# Tuning an antibody against a winged helix-turn-helix domain

One glycine sits in a short loop between two strands of the target. With no side chain, it leaves its backbone open to a partner's hydrogen bonds. It belongs to an ArnR1-like winged helix-turn-helix domain-containing protein from Archaeoglobus sp., and the partner here is an antibody Fv.

Target sequence: MKAGSLASNPNKSRLMEVLLKGDMKEEELLRKIRLPQKTVESLLGELLSEGFVTLSGNVYRITEDGKKALKSLKEDAGGKRR

Starting design: VH: QVQLQESGPGLVKPSETLSLTCTVSGGSINLDDYSWGWIRQPPGKGLEWIGSIFDSGTTYYNPSLKSRVTISVDTSKNQFSLKMNSMTAADTAVYYCARGSGFLRLSSGGRNYLHFEYWGQGTLVTVSS VL: QSALTQPPSVSGAPGQRVAISCTGSSANIGKSQFVHWYQQLPRTAPKLLIYGNKVRASGVPDRFSGSQSGTSASLVITGLQPEDEADYFCQSVDSNLKAAVFGTGTKVTVL

Here is the predicted structure of the unmutated complex.
């Protein structure tokens, strides 16, 4: 069910792919993702709630569950990369 | 491991000012990454957030206490402090300092994730004449 | 008038499951407001158990779990142990009060 949430919202998986490249604060994430701030905050809230991302201090990190969900999404899409 | 330790008087007279200090060890006070706060607990009762200091020195206080509370940080001593004016018997409590994680965004529609991951052992403050 | 209401007490025998509710409002649970949970053993400081509704803090056994639905949250302890006898507090931020708020607290008794 949780991986299905990623499949239905490409901006979630984009945000997680950015965090896969490095942990970062929201302001750096906003610069890289180029979405409205309220949209990024909403996506981060969902990812936190789903356990795919954590926030320690003010730094966001992808979790092992988040990495697994991204991997599962790519395998379902035939392994294509974007 | 970050450790926090409260220090200050255990007894305060009514109408006087409480002054507590939290000494941080095993790490430094980093306002860029963490917040630093005070929570109290009257004996046998629940927890009440007093306030926290965030990046750039921005401070948020429980509005029920805001008129008489000041939180400050002294990075050179690796300490942060609580001052609370006009103490009454209702202020008798164990006072905790804590390091906060997550954010506090109080604007309309703001998302909030603030929680307290490391706590001091607490210090009892009794307000009595 | 606490913004977050918990039952005063719950009890269970060793090995049983107990659940602790945390009832709030749209201002303090759900949507943008996350629930965190603390354990307070007798005469000790609170210790973070769960943050972000369901994420276990480091070192917390997997028999502790959190969930959130609507304007309520729940902490579940399975396989109840004698050392779980403690007070438990939920916590969030209330957008109307502009403050971190703690629940009324629940004493868990192991029978």
């Amino acid at each position: 069910m949780k991986a299905g949430s990623l499949a239905s919202n490409p901006n979630k998986s984009r945000l997680m792919e950015v965090l896969l490249k490095g942990d970062m604060k929201e302001e750096e994430l906003l610069r890289k993702i180029r979405l409205p701030q309220k949209t990024v905050e909403s996506l981060l809230g969902e990812l936190l709630s789903e356990g795919f991302v954590t926030l320690s201090g003010n730094v966001y990190r992808i979790t092992e569950d988040g990495k697994k969900a991204l991997k599962s999404l790519k395998e379902d899409a035939g392994g294509k990369r974007r | 491991q970050v450790q926090l330790q409260e220090s200050g008087p255990g007894l305060v007279k009514p109408s006087e000012t409480l002054s507590l200090t939290c000494t941080v060890s095993g790490g430094s006070i980093n306002l860029d990454d963490y917040s630093w706060g005070w929570i109290r607990q009257p004996p046998g009762k629940g927890l009440e957030w007093i306030g926290s200091i965030f990046d750039s020195g921005t401070t948020y206080y429980n509005p029920s206490l805001k008129s008489r509370v000041t939180i400050s940080v002294d990075t050179s001593k690796n300490q942060f402090s609580l001052k609370m004016n006009s103490m009454t018997a209702a202020d008798t409590a164990v006072y905790y300092c804590a390091r906060g994680s997550g954010f506090l965004r109080l604007s309309s529609g703001g998302r909030n994730y603030l929680h307290f991951e490391y706590w001091g052992q607490g210090t009892l403050v009794t307000v009595s004449s | 008038q606490s913004a977050l209401t918990q039952p005063p007490s719950v009890s269970g025998a060793p090995g049983q499951r107990v659940a602790i509710s945390c009832t709030g409002s749209s201002a303090n649970i759900g949507k943008s407001q996350f629930v965190h949970w603390y354990q307070q053993l007798p005469r000790t400081a609170p210790k973070l158990l769960i943050y972000g509704n369901k994420v276990r803090a480091s070192g917390v056994p997997d028999r502790f779990s959190g969930s959130q639905s609507g304007t309520s949250a729940s902490l579940v302890i399975t396989g109840l142990q004698p050392e779980d006898e403690a007070d438990y507090f939920c916590q969030s931020v209330d957008s109307n009060l502009k403050a971190a708020v703690f629940g009324t607290g629940t004493k868990v008794t192991v029978l």

All structures and outcomes here are computed predictions, and none has been tested experimentally. HC and LC mark the antibody's heavy and light chains, each numbered sequentially. Every mutant is compared with the parent sequence, the best design so far.

At the start, HC Ser101 and Gly102 hydrogen-bond to the backbone of that glycine, target Gly57. HC Phe103 and Tyr113 rest on target Leu55, while the light chain meets a helix around target Leu48 and Ser49.

## 1. HC Tyr113 and LC Gly52

Problem: What happens with HC Tyr113→Phe and LC Gly52→Gln?

Solution: The mutant comes out far behind in the prediction. In the parent sequence, HC Tyr113 lies against target Leu48 and Leu55, and LC Gly52 grazes Leu48. Afterwards, the antibody cannot be placed reliably. Either the missing hydroxyl or the glutamine's bulk could be responsible.

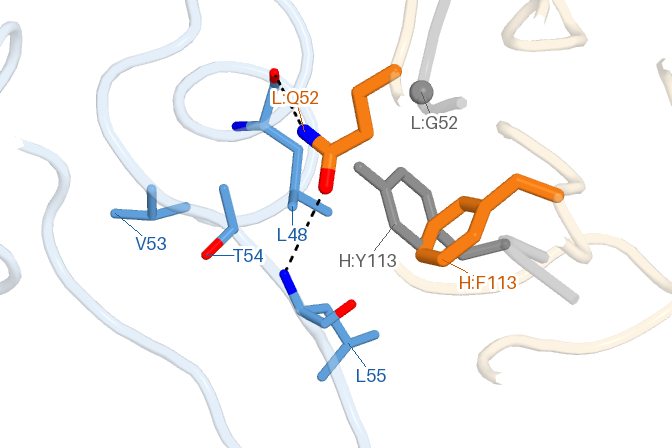
LC Gly52→Gln and HC Tyr113→Phe, with old side chains gray, new ones orange, and target Leu48, Val53, Thr54 and Leu55 blue. The close-ups each come from a single predicted structure, whose polar contacts are dashed; the description keeps to bonds found in a majority of the models.

## 2. LC Gly52 and Val55

Problem: How do LC Gly52→Leu and Val55→Ile fare in CDR-L2?

Solution: The modelled interface deteriorates. LC Val55's packing against target Thr54 disappears, and both new residues only skim target Leu48. The extra hydrophobic bulk apparently finds no snug fit.

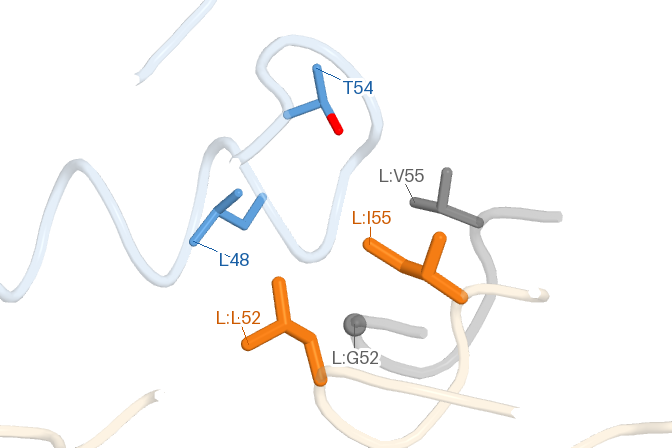
LC Val55→Ile and Gly52→Leu beside target Leu48 and Thr54.

## 3. HC Asp33 and Arg111

Problem: What do HC Asp33→Ile and Arg111→Lys do?

Solution: They are predicted to be beneficial, and both join the parent sequence. HC position 33 keeps its backbone hydrogen bond to target Asn58, while HC Asp32 takes over the salt bridge to target Lys25, so one acid seems sufficient. HC Arg111's packing on target Gly45 gives way to faint contacts with target Glu41, Ser42 and Gly45. Neither mutation can be credited alone.

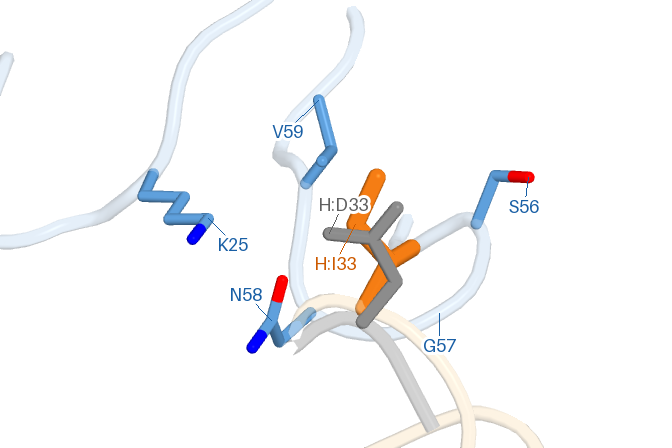
HC Asp33→Ile with target Lys25 and Ser56 through Val59.

## 4. LC Lys54

Problem: What follows from LC Lys54→Ser in CDR-L2?

Solution: By the model, this mutant is less likely to bind. The lysine lies against target Glu50 and hydrogen-bonds to its backbone. Serine, probably too short for that, merely brushes target Ser49. LC Phe34 also loses its packing on Ser49, and HC Phe103 shifts from target Leu55 to Tyr60.

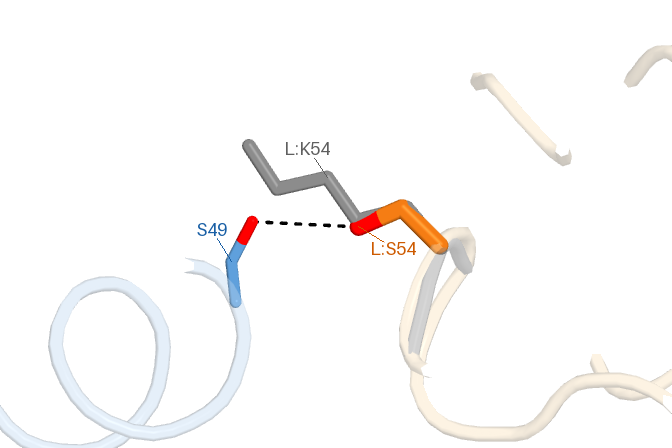
LC Lys54→Ser near target Ser49, with the old binder overlaid on the new pose.

## 5. HC Ser101

Problem: How does CDR-H3 respond to HC Ser101→Asn?

Solution: The mutation is predicted to be strongly deleterious. Serine hydrogen-bonds to the backbone of target Gly57, whereas asparagine leaves the complex without a dependable arrangement. Its larger amide may not fit so close to the loop.

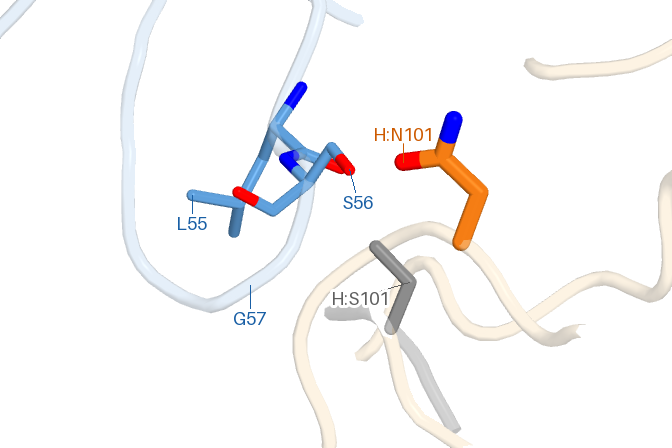
HC Ser101→Asn with target Leu55, Ser56 and Gly57.

## 6. HC Tyr113

Problem: What is the effect of HC Tyr113→Asp?

Solution: The modelled interface deteriorates sharply. Tyrosine covers target Leu48 and Leu55, but aspartate hardly reaches Leu55, and HC Phe103 loses its packing there too. A short, charged side chain is probably a poor partner for these oily leucines.

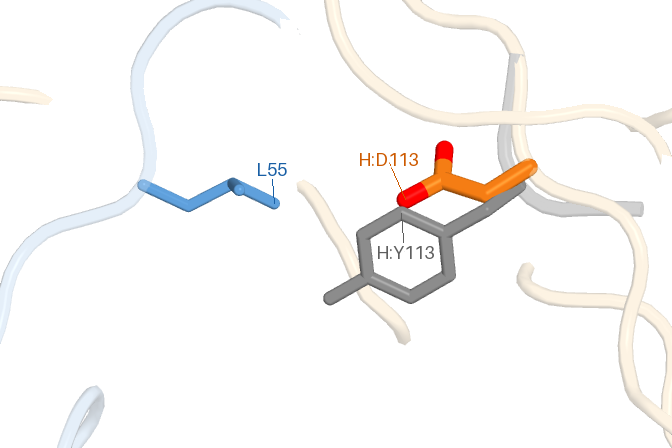
HC Tyr113→Asp near target Leu55, with the old binder overlaid on the new pose.

## 7. HC Tyr34

Problem: Where does HC Tyr34→Phe, in CDR-H1, leave the design?

Solution: It comes out behind in the prediction. Both rings rest on target Gly57, so the contacts do not explain the preference for the hydroxyl.

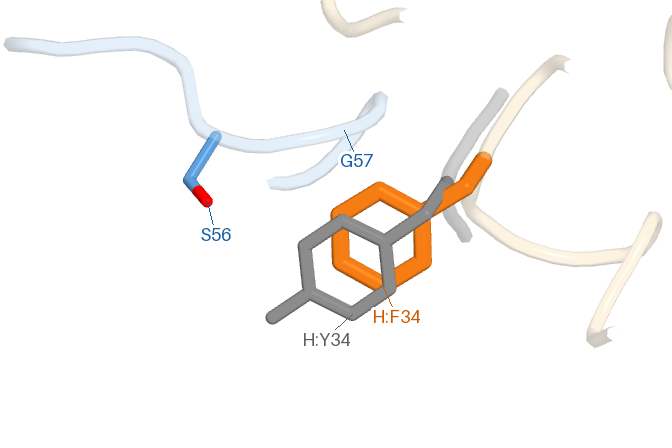
HC Tyr34→Phe beside target Ser56 and Gly57.

## 8. LC Tyr51 and Val55

Problem: What about LC Tyr51→Arg, in the framework, with LC Val55→Pro?

Solution: The modelled interface improves, and both mutations are kept. The old residues only graze the strand around target Thr54. Now arginine hydrogen-bonds to that threonine, and proline settles against target Ser49 and Gly51.

Hydrogen bonds also form from HC Tyr34 to target Ser56 and from the LC Gly52 backbone to target Ser49, and HC Ser101 packs against target Gly57. These gains apparently outweigh LC Phe34's lost packing on target Leu48 and Ser49.

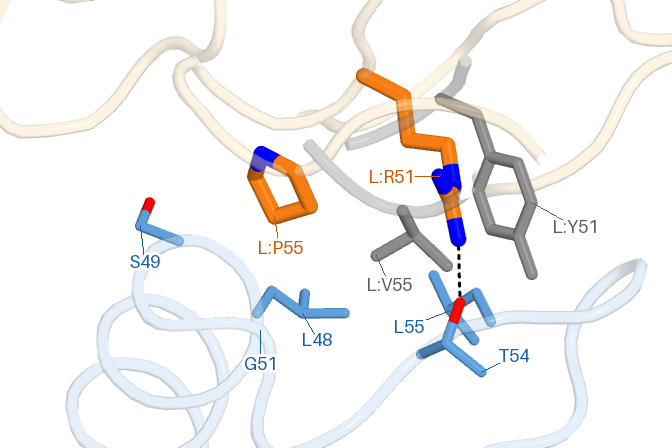
LC Val55→Pro and Tyr51→Arg with target Leu48, Ser49, Gly51, Thr54 and Leu55.

## 9. HC Asp55 and Arg105

Problem: How do HC Asp55→His and Arg105→His perform?

Solution: The model makes binding much less likely. HC Arg105 forms salt bridges with target Glu26 and Glu41, and HC Asp55 brushes target Asn58, but neither histidine holds a lasting contact. Shorter and mostly uncharged, histidine is plausibly a poor substitute for arginine, though either mutation may contribute.

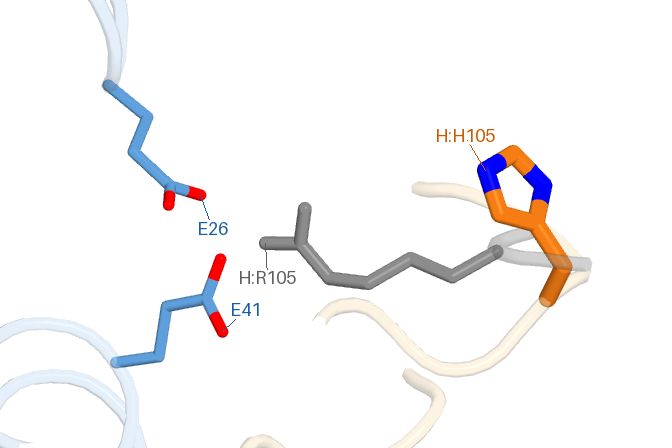
HC Arg105→His with target Glu26 and Glu41.

## 10. HC Ser108 and His115

Problem: What do HC Ser108→Tyr and His115→Trp do in CDR-H3?

Solution: The pair is predicted to be deleterious. Neither old residue touches the target consistently, whereas tyrosine meets target Gln37 and tryptophan meets target Leu55. However, the HC Tyr34 bond to target Ser56 is lost, as are the LC Gly52 bond and LC Pro55 packing at target Ser49. The new rings may unsettle the fit elsewhere.

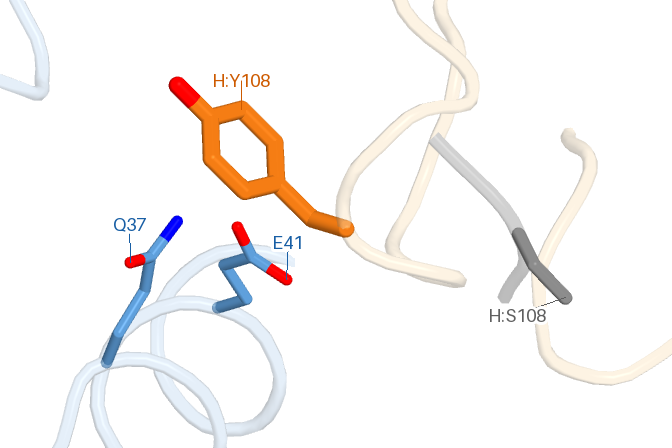
HC Ser108→Tyr near target Gln37 and Glu41, with the old binder overlaid on the new pose.

## 11. HC Arg105 and His115

Problem: What if HC Arg105→Lys accompanies HC His115→Trp?

Solution: The prediction puts this mutant far behind. Lysine keeps both salt bridges, and tryptophan again reaches target Leu55. Yet LC Gly52 again loses its bond to target Ser49, and LC Pro55 no longer packs against target Gly51. The repeated loss points toward tryptophan, but lysine's share is unknown.

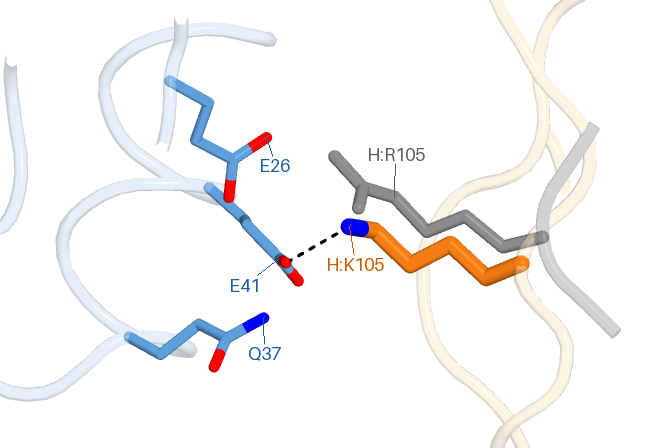
HC Arg105→Lys with target Glu26, Gln37 and Glu41.

## 12. HC Gly110 and Asn112

Problem: What comes of HC Gly110→Ile and Asn112→Leu?

Solution: Binding becomes far less likely, by the model. Neither original residue has a stable target contact, yet the mutant finds no convincing placement. Glycine and asparagine often support tight turns, so the replacements may distort CDR-H3.

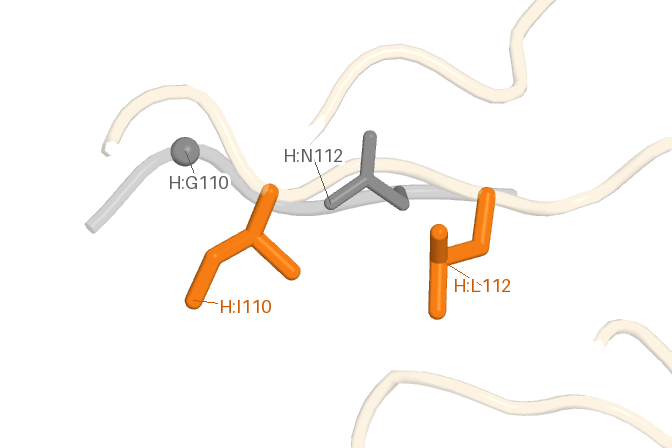
HC Gly110→Ile and Asn112→Leu, with no target residue near enough to draw.

## 13. HC Glu117 and LC Asn53

Problem: How does the design take HC Glu117→Ser and LC Asn53→Thr?

Solution: It falls far behind in the prediction. HC position 117 has no persistent target contact either way, and LC position 53 loses only a glancing touch on target Ser49. The contacts do not account for so large a drop.

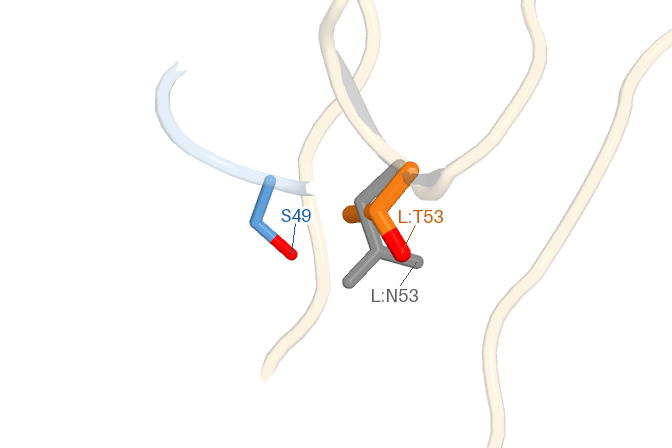
LC Asn53→Thr near target Ser49.

## 14. LC Arg51

Problem: What does the reversion LC Arg51→Tyr do?

Solution: The modelled interface deteriorates. Tyrosine leans on target Thr54 without arginine's hydrogen bond. Despite new contacts elsewhere, the bonds from HC Tyr34 to target Ser56 and from LC Gly52 to target Ser49 disappear. Since LC Pro55 stays, arginine makes its own contribution in this setting.

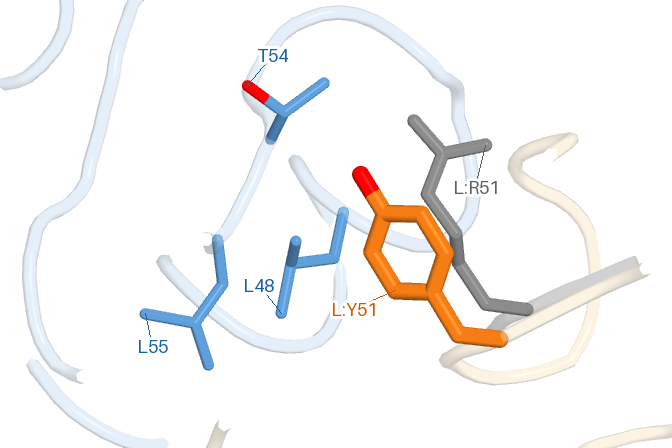
LC Arg51→Tyr with target Leu48, Thr54 and Leu55.

## 15. HC Gly100

Problem: What happens with HC Gly100→Tyr in CDR-H3?

Solution: This mutant comes out ahead in the prediction and becomes the parent sequence. Both residues only skim target Gly57, so the contacts leave the gain unexplained. Tyrosine might steady the antibody loop.

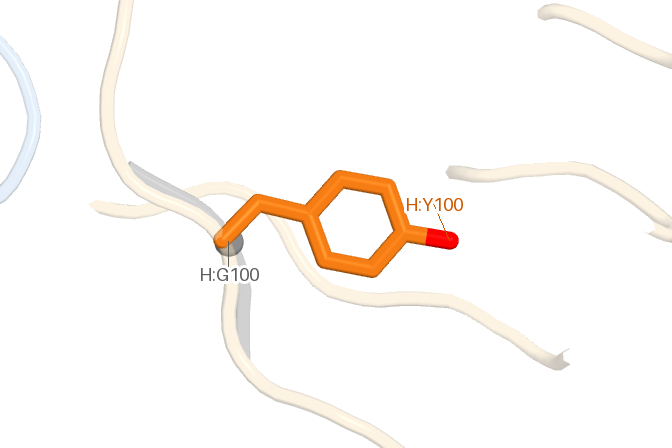
HC Gly100→Tyr, with no target residue near enough to draw.

## 16. HC Ile33 and Tyr34

Problem: How do HC Ile33→Val and Tyr34→Trp fare?

Solution: They are predicted to be about neutral, so the parent sequence stays. Valine preserves the backbone bond to target Asn58 and the packing on target Val59. Tryptophan covers target Ser56 as well as Gly57, and HC Asp55 gains a hydrogen bond to target Asn58, without clear net benefit.

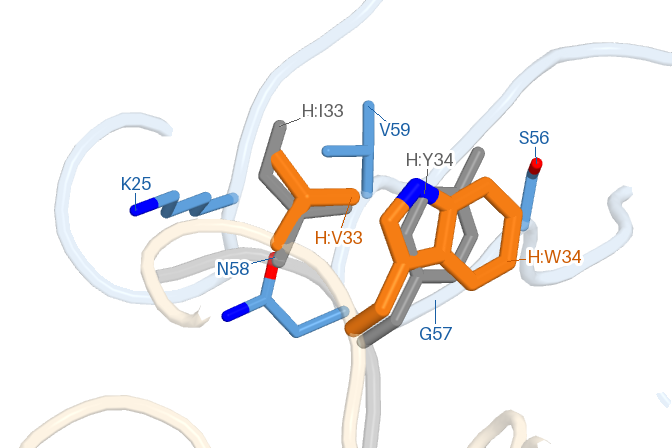
HC Ile33→Val and Tyr34→Trp with target Lys25 and Ser56 through Val59.

## What this target wants

The best design carries HC Asp33→Ile, Gly100→Tyr and Arg111→Lys, plus LC Tyr51→Arg and Val55→Pro. It comes out far ahead of the start in the prediction, with a confidently modelled interface.

Final design: VH: QVQLQESGPGLVKPSETLSLTCTVSGGSINLDIYSWGWIRQPPGKGLEWIGSIFDSGTTYYNPSLKSRVTISVDTSKNQFSLKMNSMTAADTAVYYCARYSGFLRLSSGGKNYLHFEYWGQGTLVTVSS VL: QSALTQPPSVSGAPGQRVAISCTGSSANIGKSQFVHWYQQLPRTAPKLLIRGNKPRASGVPDRFSGSQSGTSASLVITGLQPEDEADYFCQSVDSNLKAAVFGTGTKVTVL

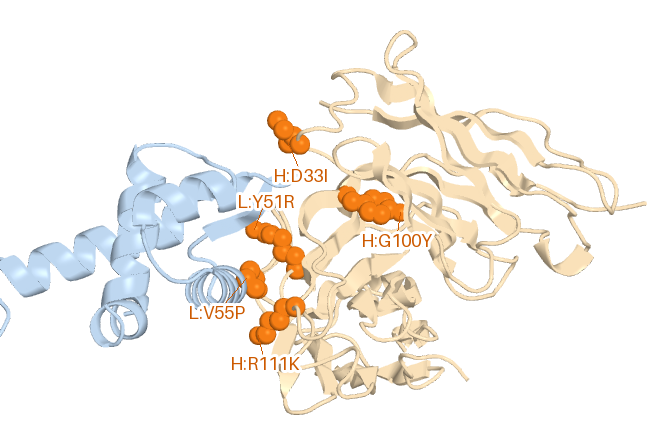
The final complex, with the target pale blue, the binder pale orange and side chains that differ from the start as orange spheres.

The predictions favor hydrogen bonds to the backbone of target Gly57 and Asn58, made by a small HC Ser101 and the backbones of HC Gly102 and Ile33. Nearby, they prefer tyrosine to phenylalanine at HC position 34 and to glycine at HC position 100. Aromatic HC Phe103 and Tyr113 cover the target's leucine patch, acidic HC Asp32 pairs with target Lys25, and basic HC Arg105 bridges target Glu26 and Glu41.

On the light chain, they favor long, basic hydrogen-bond donors: LC Arg51 for target Thr54 and LC Lys54 near target Glu50. Compact LC Gly52 and Pro55 fit beside target Ser49.

The predictions argue against a negative charge on the leucine patch and a larger amide at HC position 101. Paired mutations also suggest caution with bulk at LC position 52 or HC positions 110, 112 and 115. An added contact is no sure gain when existing hydrogen bonds are lost with it.